User: What surface of the phosphohistidine phosphatase SixA from Pseudoteredinibacter does this 69-residue minibinder cover?

Target: MRLFILRHGQASYQAPSDAERELTERGRLETEIIIREHLVQLNHPPVIVSSPYVRAQQTAQIAAEQLGLASQSIEAIKRAPWQELRSESSPERTITRIGEWFEHNPGRDLLCVSHQPLVGQLINILADLIPGRHMMGTSALACLEGEDCLPACMDLLALHQP

Starting binder: NQEFLEAMLEFIAEVSENREEYEGLNPQQMMWAIRDEGFDKKQAKVTLRVLGKQRGFDPEELQKVLASN

Structure prediction before any mutation:
């Protein structure tokens, strides 16, 4: 199985609340670039799931469009956000949900759009690494691979920055 | 602790280097940026105080944000 972890793109601070911050033009462009350079080449695009925060949802929408997903797949991302992908979530709960998803979706890959500190915690726990704070900048993309979504059971194949 | 101090100083340096992204932020917006970097509530309050001194934030505005978070 392959697990892709994407930190949302750069977001504006001109917003009524943190949850409603929207991507900047730079955040949109960097997301387009990272997906086009690293995920479009796959024979089978991953299923995309995202945190409910606006900046993560917008990032996931860009990824879905770059990968050529159907409109109903894009709508499913919006209708079924994962609360376990919020920055406040415990990485253990997030790993459990990802593992359950793979059990119900054999032969499929997953792209999770999320936030710091969670994206760094997931990489560290799954691949038994201590990724630096700067390695998961906005629009950074991690590719993990393994047979089980369990602590220390996956390998970090790549970590891309825009 | 020392891990927090190192992380805080790295972020403060990044704020200086990426001036355009952080330019003109008020105390509330800076708090959002700090939390977005992964600092917890207590860590974020300390970081905001240090940055607030460097940026010359109005003490009343700073205190309102610190009290509400």
């Amino acid at each position: 199985m392959r697990l892709f972890i994407l930190r949302h793109g750069q977001a504006s601070y001109q917003a009524p609340s943190d949850a409603e911050r929207e991507l900047t033009e730079r955040g949109r462009l960097e997301t387009e670039i990272i997906i086009r350079e690293h995920l479009v080449q796959l024979n089978h695009p991953p299923v995309i799931v995202s945190s409910p925060y606006v900046r993560a949802q917008q990032t996931a929408q860009i990824a879905a469009e770059q990968l050529g997903l159907a409109s109903q797949s894009i709508e499913a991302i919006k209708r079924a956000p994962w609360q376990e992908l919020r920055s406040e979530s415990s990485p253990e709960r997030t790993i459990t949900r990802i593992g359950e998803w793979f059990e119900h979706n054999p032969g499929r890959d997953l792209l999770c759009v999320s936030h710091q500190p969670l994206v760094g915690q997931l990489i560290n726990i799954l691949a038994d690494l201590i990724p630096g704070r700067h390695m998961m900048g906005t629009s950074a993309l991690a590719c993990l691979e393994g047979e089980d979504c369990l602590p220390a059971c996956m390998d970090l194949l790549a970590l891309h920055q825009p | 602790n020392q891990e927090f101090l190192e992380a805080m100083l790295e972020f403060i340096a990044e704020v200086s280097e990426n001036r355009e992204e952080y330019e003109g932020l008020n105390p509330q917006q800076m708090m959002w940026a700090i939390r977005d970097e992964g600092f917890d509530k207590k860590q974020a309050k300390v970081t905001l105080r240090v940055l607030g001194k460097q940026r010359g934030f109005d003490p009343e505005e700073l205190q309102k944000v610190l009290a509400s978070n």

Advisor: It covers a target loop bearing His8, Tyr13 and Ser17, the nearby Asp18, Arg21 and Arg55, and a helical patch at Arg133. The binder's second helix lays Gln29, Trp32 and Ala33 against target Tyr13, while binder Asp36 pairs with target Arg21 and Arg55. All structures and outcomes here are computed, not measured.

Each variant makes replacements in the template, meaning the best binder so far.

User: Binder Ala33 rests against target Tyr13. Does Ala33Leu enhance binding?

Advisor: No, it is predicted to reduce binding, so the starting design remains the template. Leucine still touches the tyrosine, which suggests that the extra bulk fits less comfortably there.

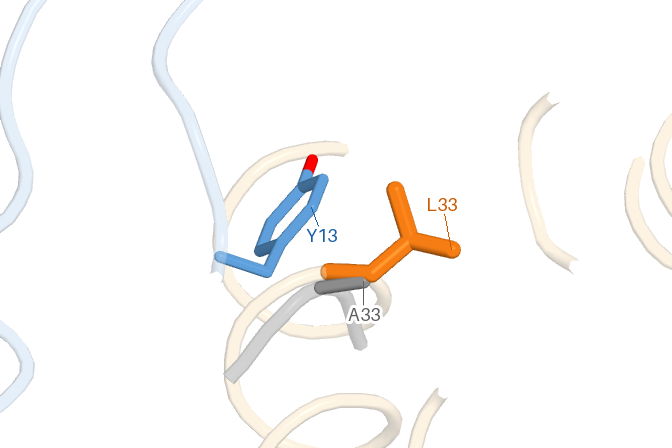
Ala33Leu beside target Tyr13, with the old side chain gray, the new one orange and target residues blue. Here and below, any dashes link polar atoms that lie close in one sampled model; a bond that most other predictions lack is treated as absent in the text.

User: Neither Glu23, in a binder loop, nor Gln43, in its third helix, steadily contacts the target. Is Glu23Lys with Gln43Glu tighter or looser?

Advisor: Tighter in the prediction, and both enter the template. Glu43 forms a salt bridge with target Arg133, which binder Glu37 gives up, while Lys23 finds no lasting partner. The new charge pair is the likelier cause, though neither replacement is tested alone.

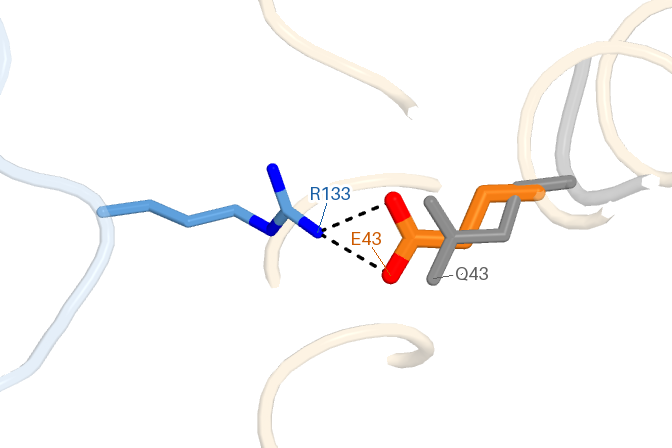
Gln43Glu with target Arg133.

User: Glu21 in the binder loop only grazes target Gln10 and Tyr13. Is Glu21Pro an improvement?

Advisor: Yes, a predicted improvement, and it is carried forward. Proline settles against both residues. Its nonpolar ring probably suits the tyrosine better than a charged carboxylate does.

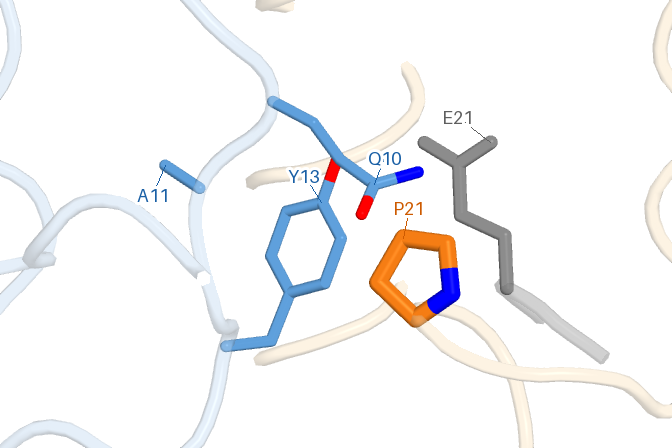
Glu21Pro with target Gln10, Ala11 and Tyr13.

User: Leu25, in the same loop, leans on target Tyr13. Does Leu25Val enhance binding?

Advisor: No, predicted binding is essentially unaltered, and the template keeps leucine. Valine preserves the contact, so a smaller hydrophobic group seems sufficient. Binder Glu3 gains a hydrogen bond to the backbone of target Arg133, without evident benefit.

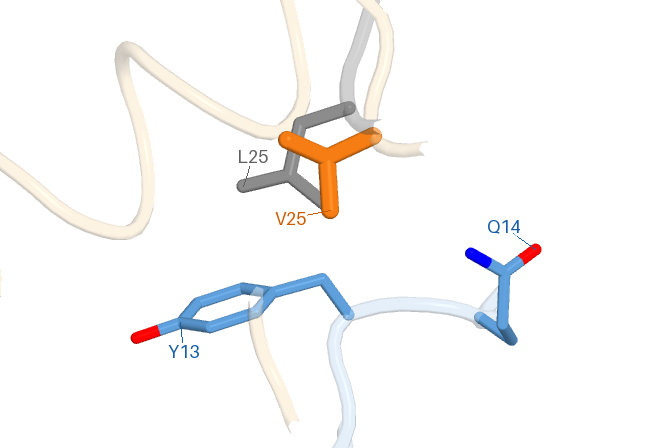
Leu25Val with target Tyr13 and Gln14.

User: Binder Tyr22 and Ala33 touch target Tyr13, and second-helix Glu37 now pairs with target Arg7. Is the Tyr22Glu, Ala33Val and Glu37Ser variant tighter or looser?

Advisor: Far looser, by prediction, and the binder can no longer be placed reliably. Losing an aromatic contact, crowding the tyrosine and removing a salt bridge could each contribute.

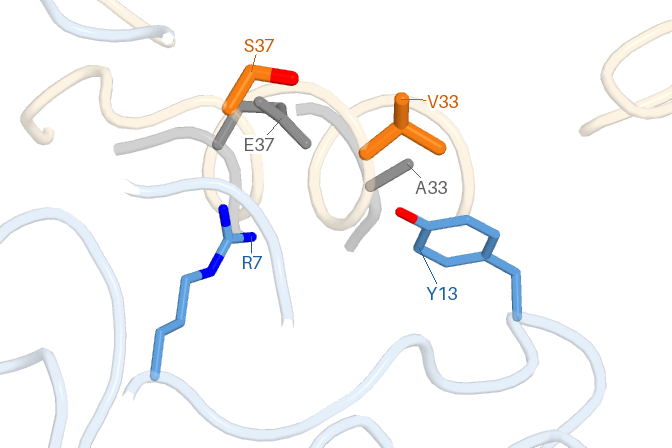
Glu37Ser and Ala33Val with target Arg7 and Tyr13.

User: Is Ala33Leu with Arg55Lys an improvement? The alanine meets target Tyr13, while the binder's own Arg55, in the third helix, has no stable target contact.

Advisor: No, it is a large predicted step backward, with no dependable bound arrangement. Leu33 is suspect because it hurts alone, but the contacts do not explain the larger loss here.

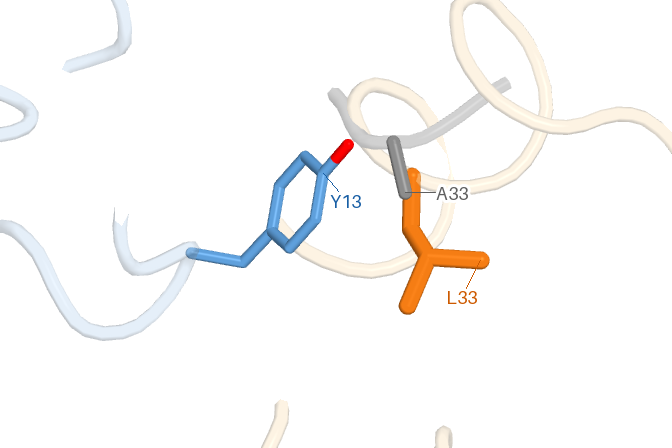
Ala33Leu with target Tyr13.

User: Binder Pro21 touches target Gln10 and Tyr13, Glu37 pairs with target Arg7, and loop residue Phe39 lies against target Arg133. Do Pro21Gln, Glu37Lys and Phe39Ile together enhance binding?

Advisor: No, they greatly reduce modelled binding. None of the new residues holds a contact. Binder Ala7 also leaves target Arg133, and binder Asp36 loses target His8 and Arg55. Lysine may be repelled by this arginine-rich surface, though its share cannot be separated.

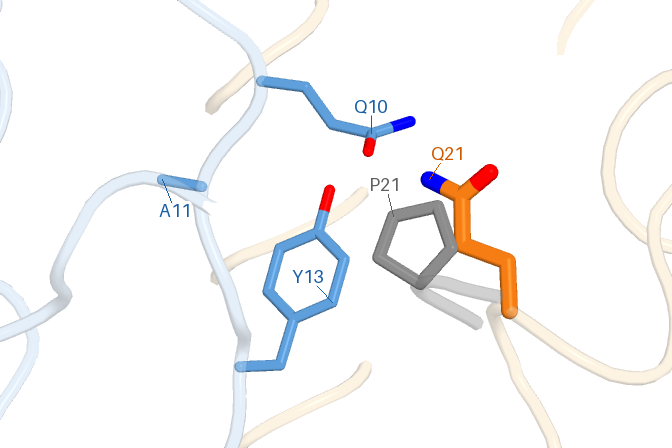
Pro21Gln with target Gln10, Ala11 and Tyr13.

User: In the binder, first-helix Ala7 touches target Arg133, loop residue Arg19 has no regular partner, and Ala33 meets target Tyr13. Are Ala7Asp, Arg19Ala and Ala33Leu together tighter or looser?

Advisor: Much looser, as computed. Asp7 gains a salt bridge to target Arg133 and Leu33 still meets the tyrosine, but binder Pro21 and Tyr22 lose their target contacts. The leucine plausibly pushes that loop away.

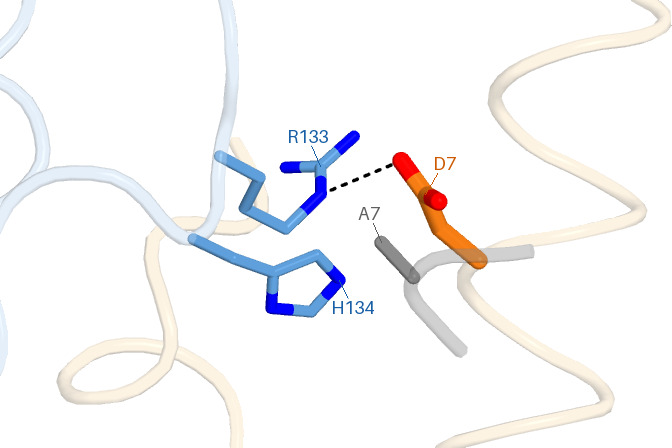
Ala7Asp with target Arg133 and His134.

User: Binder Glu3, in the first helix, brushes target Gly132. Gln29 lies against target Tyr13 and hydrogen-bonds to its backbone and to target Gln14, while Glu37 pairs with target Arg7. Is combining Glu3Ala, Gln29Glu and Glu37Asp an improvement?

Advisor: No, it is a major predicted setback, leaving the binder's position uncertain. Glutamate lacks glutamine's hydrogen-bond donor, and aspartate may be too short for the arginine. Either could matter.

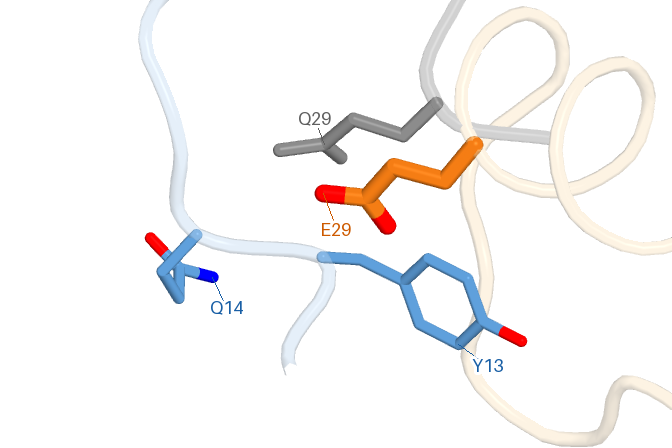
Gln29Glu with target Tyr13 and Gln14.

User: Binder Pro21 contacts target Gln10 and Tyr13, Glu43 pairs with target Arg133, and third-helix Gln54 has no steady partner. Do Pro21Glu, Glu43Gln and Gln54Glu enhance binding?

Advisor: No, predicted binding falls. Glu21 only skims the proline's partners, and neither Gln43 nor Glu54 engages. Target Arg133 loses binder Ala7 but gains salt bridges from binder Glu10, Glu14 and Glu37. These apparently cannot make up for undoing two earlier replacements.

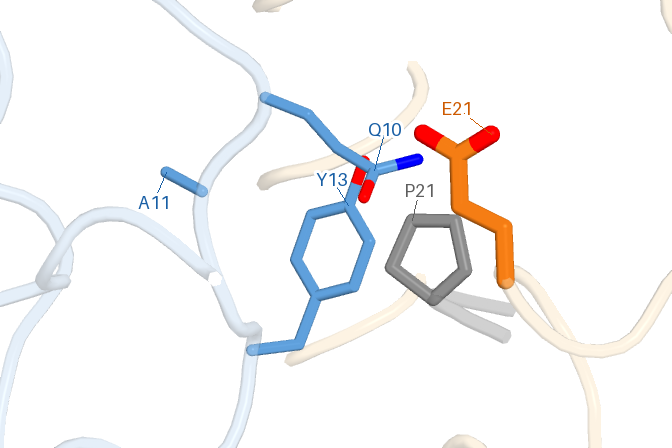
Pro21Glu with target Gln10, Ala11 and Tyr13.

User: Binder Phe4 grazes target Arg133, and Ala7 rests on it. Binder Asp36 forms salt bridges with target Arg7, Arg21 and Arg55, plus hydrogen bonds with target Arg7 and His8. Is the Phe4Gln, Ala7Leu and Asp36Tyr variant tighter or looser?

Advisor: It is predicted to be far looser, with no trustworthy placement. Exchanging a small acid among arginines for a bulky neutral ring is the likeliest cause, although the first-helix replacements may contribute.

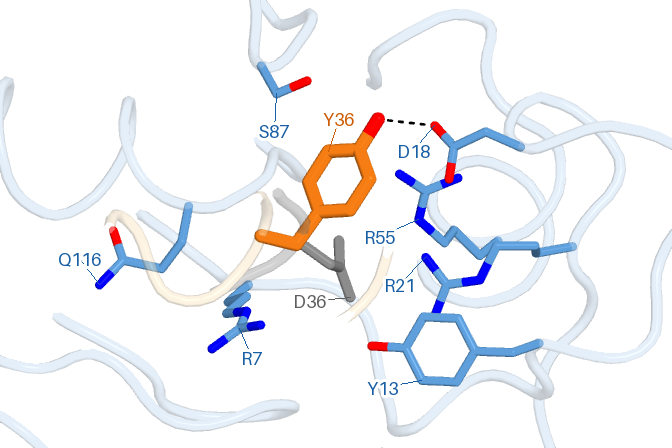
Asp36Tyr with nearby target residues, including Arg7, Arg21 and Arg55.

User: Ala13 in the binder's first helix makes no consistent target contact. Is Ala13Ser an improvement?

Advisor: No, its predicted binding is on par, so alanine stays. Serine finds no partner either, which probably explains the lack of effect.

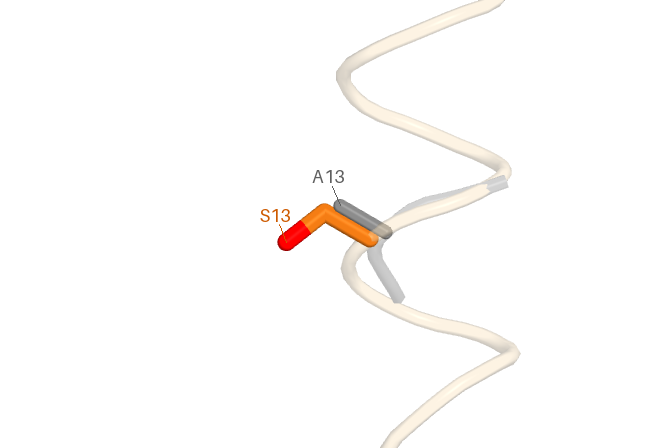
Ala13Ser, with no target residue near enough to draw.

User: Binder Pro21 and Ala33 both touch target Tyr13, and the proline also meets target Gln10. Does Pro21Leu with Ala33Leu enhance binding?

Advisor: No, it sharply reduces computed binding. Leu33 retains the tyrosine, but Leu21 holds no contact, binder Tyr22 comes off the tyrosine, and binder Glu37 loses target Arg7. Bulk at position 33 may again displace the loop, so this says little about Leu21 itself.

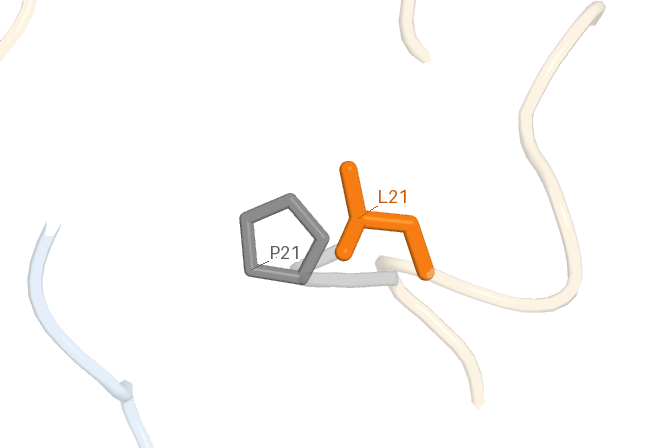
Pro21Leu, with the old binder laid onto the new pose and no target residue near enough to draw.

User: Binder Glu10, in the first helix, lightly touches target His134, and Phe39 lies against target Arg133. Is Glu10Thr with Phe39Ile tighter or looser?

Advisor: Looser, according to the prediction. Neither new residue keeps a contact, and binder Ala7 loses target Arg133. A flat aromatic ring may support the arginine better than branched isoleucine, but Thr10 could share the blame.

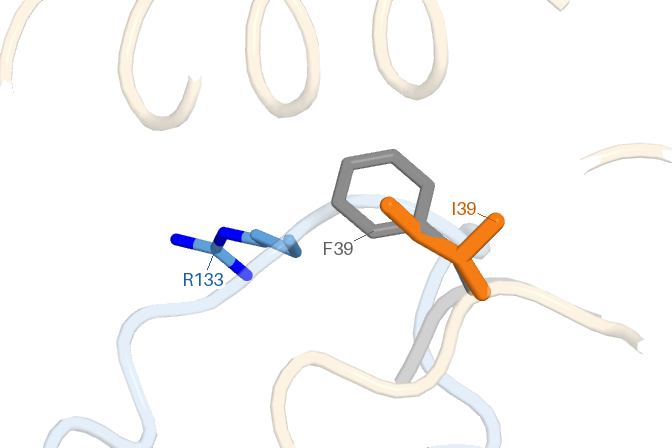
Phe39Ile with target Arg133.

User: Binder Ala7 contacts target Arg133, and Leu25 contacts target Tyr13. Is Ala7Asp with Leu25Val an improvement?

Advisor: No, expected affinity roughly matches the template, which stays unchanged. Both contacts persist, and Asp7 adds a salt bridge to the arginine. With binder Glu43 already paired there, another acid may offer little.

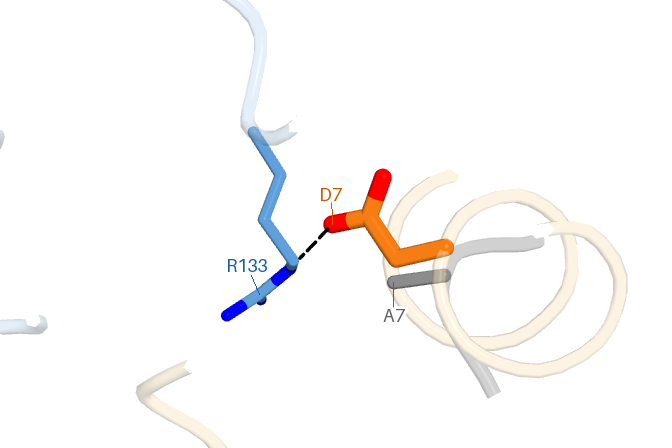
Ala7Asp with target Arg133.

User: Binder Trp32 spans target Tyr13, Ser17, Asp18 and Arg21. Binder Leu25 also meets the tyrosine, and Glu37 pairs with target Arg7. Do Leu25Met, Trp32Phe and Glu37Asp enhance binding?

Advisor: No, predicted binding drops steeply, and no reliable complex emerges. The smaller ring may cover too little surface and the shorter acid may lack reach, but no replacement is isolated.

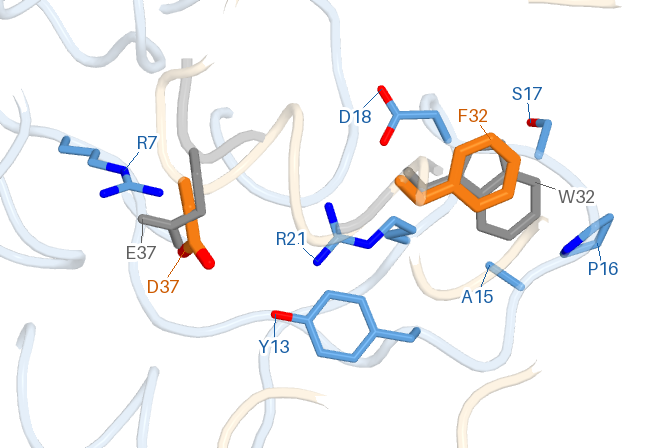
Trp32Phe and Glu37Asp with target residues including Arg7, Tyr13, Ser17, Asp18 and Arg21.

User: Binder Ala7 meets target Arg133, Pro21 meets target Gln10 and Tyr13, and Leu25 shares that tyrosine. Is the Ala7Asp, Pro21Leu and Leu25Val variant tighter or looser?

Advisor: Tighter, as modelled, and it becomes the template. All three positions keep their contacts and Asp7 adds its salt bridge, although binder Trp32 leaves the tyrosine. Since Ala7Asp with Leu25Val is neutral, Leu21 appears to make the difference in this setting. It may offer a broader hydrophobic surface, provided position 33 stays small.

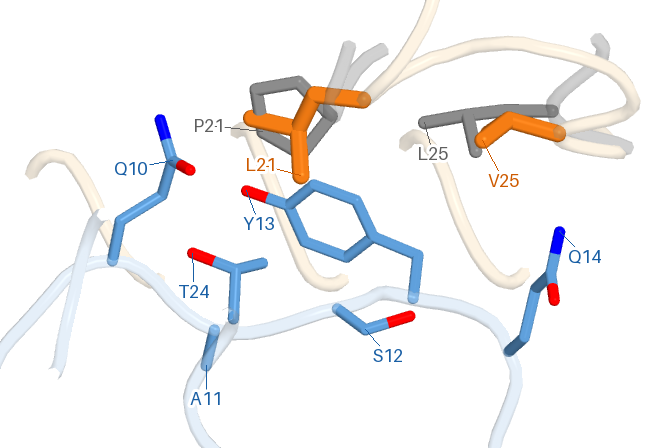
Pro21Leu and Leu25Val with target residues including Gln10, Tyr13 and Gln14.

User: Binder Tyr22, Gln29 and Ala33 all touch target Tyr13, with Gln29 also hydrogen-bonding to its backbone. Is combining Tyr22Leu, Gln29Glu and Ala33Phe an improvement?

Advisor: No, it is a large step backward in predicted binding. All three still touch the tyrosine, but the backbone hydrogen bond disappears. That loss and crowding by phenylalanine are plausible causes, and removing the ring at position 22 may add to them.

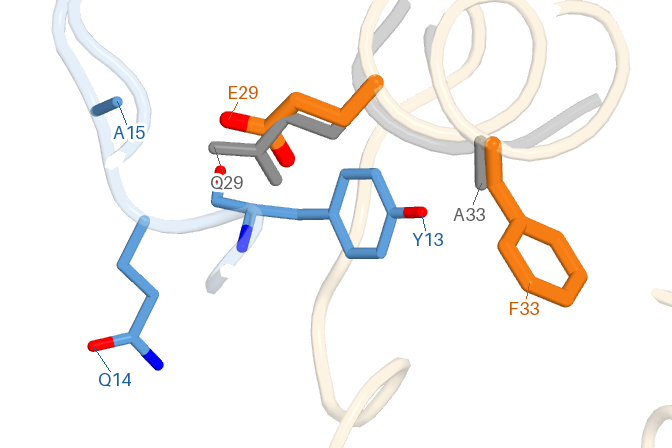
Gln29Glu and Ala33Phe with target Tyr13, Gln14 and Ala15.

User: Which design is best overall?

Advisor: The template carrying Ala7Asp, Glu21Leu, Glu23Lys, Leu25Val and Gln43Glu relative to the start. It is predicted to bind far better than the starting design, with a confidently modelled interface.

Its sequence is: NQEFLEDMLEFIAEVSENRELYKGVNPQQMMWAIRDEGFDKKEAKVTLRVLGKQRGFDPEELQKVLASN

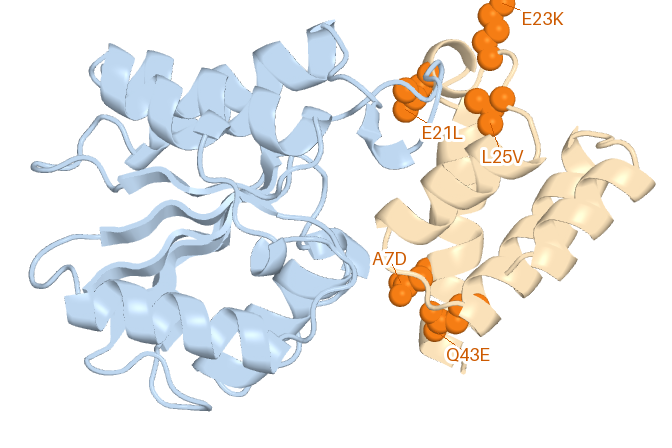
The final complex, with the target pale blue, the binder pale orange and side chains that differ from the start as orange spheres.

User: What does this target want from a binder?

Advisor: The predictions favor a close, largely nonpolar fit around target Tyr13. In the binder, that means leucine or proline at 21, Tyr22, valine or leucine at 25, and a small Ala33, with the Gln29 amide bonding to the target backbone. Binder Trp32 covers target Ser17, Asp18 and Arg21.

They also favor acids facing the target's arginines. Binder Asp36 sits among target Arg7, Arg21 and Arg55, and binder Glu37 also reaches target Arg7. Binder Glu43 pairs with target Arg133, alongside the ring of Phe39 and an Asp7 that shows no clear benefit of its own.

The clearest thing to avoid is bulk at binder position 33, since every variant enlarging it is predicted to bind worse. The predictions also disfavor glutamate at 21 or 29, shortening or removing the acid at 37, losing the acid at 36, and replacing the aromatic residues at 22, 32 and 39. Except at 21 and 33, these warnings rest only on combined replacements, so each is less certain on its own.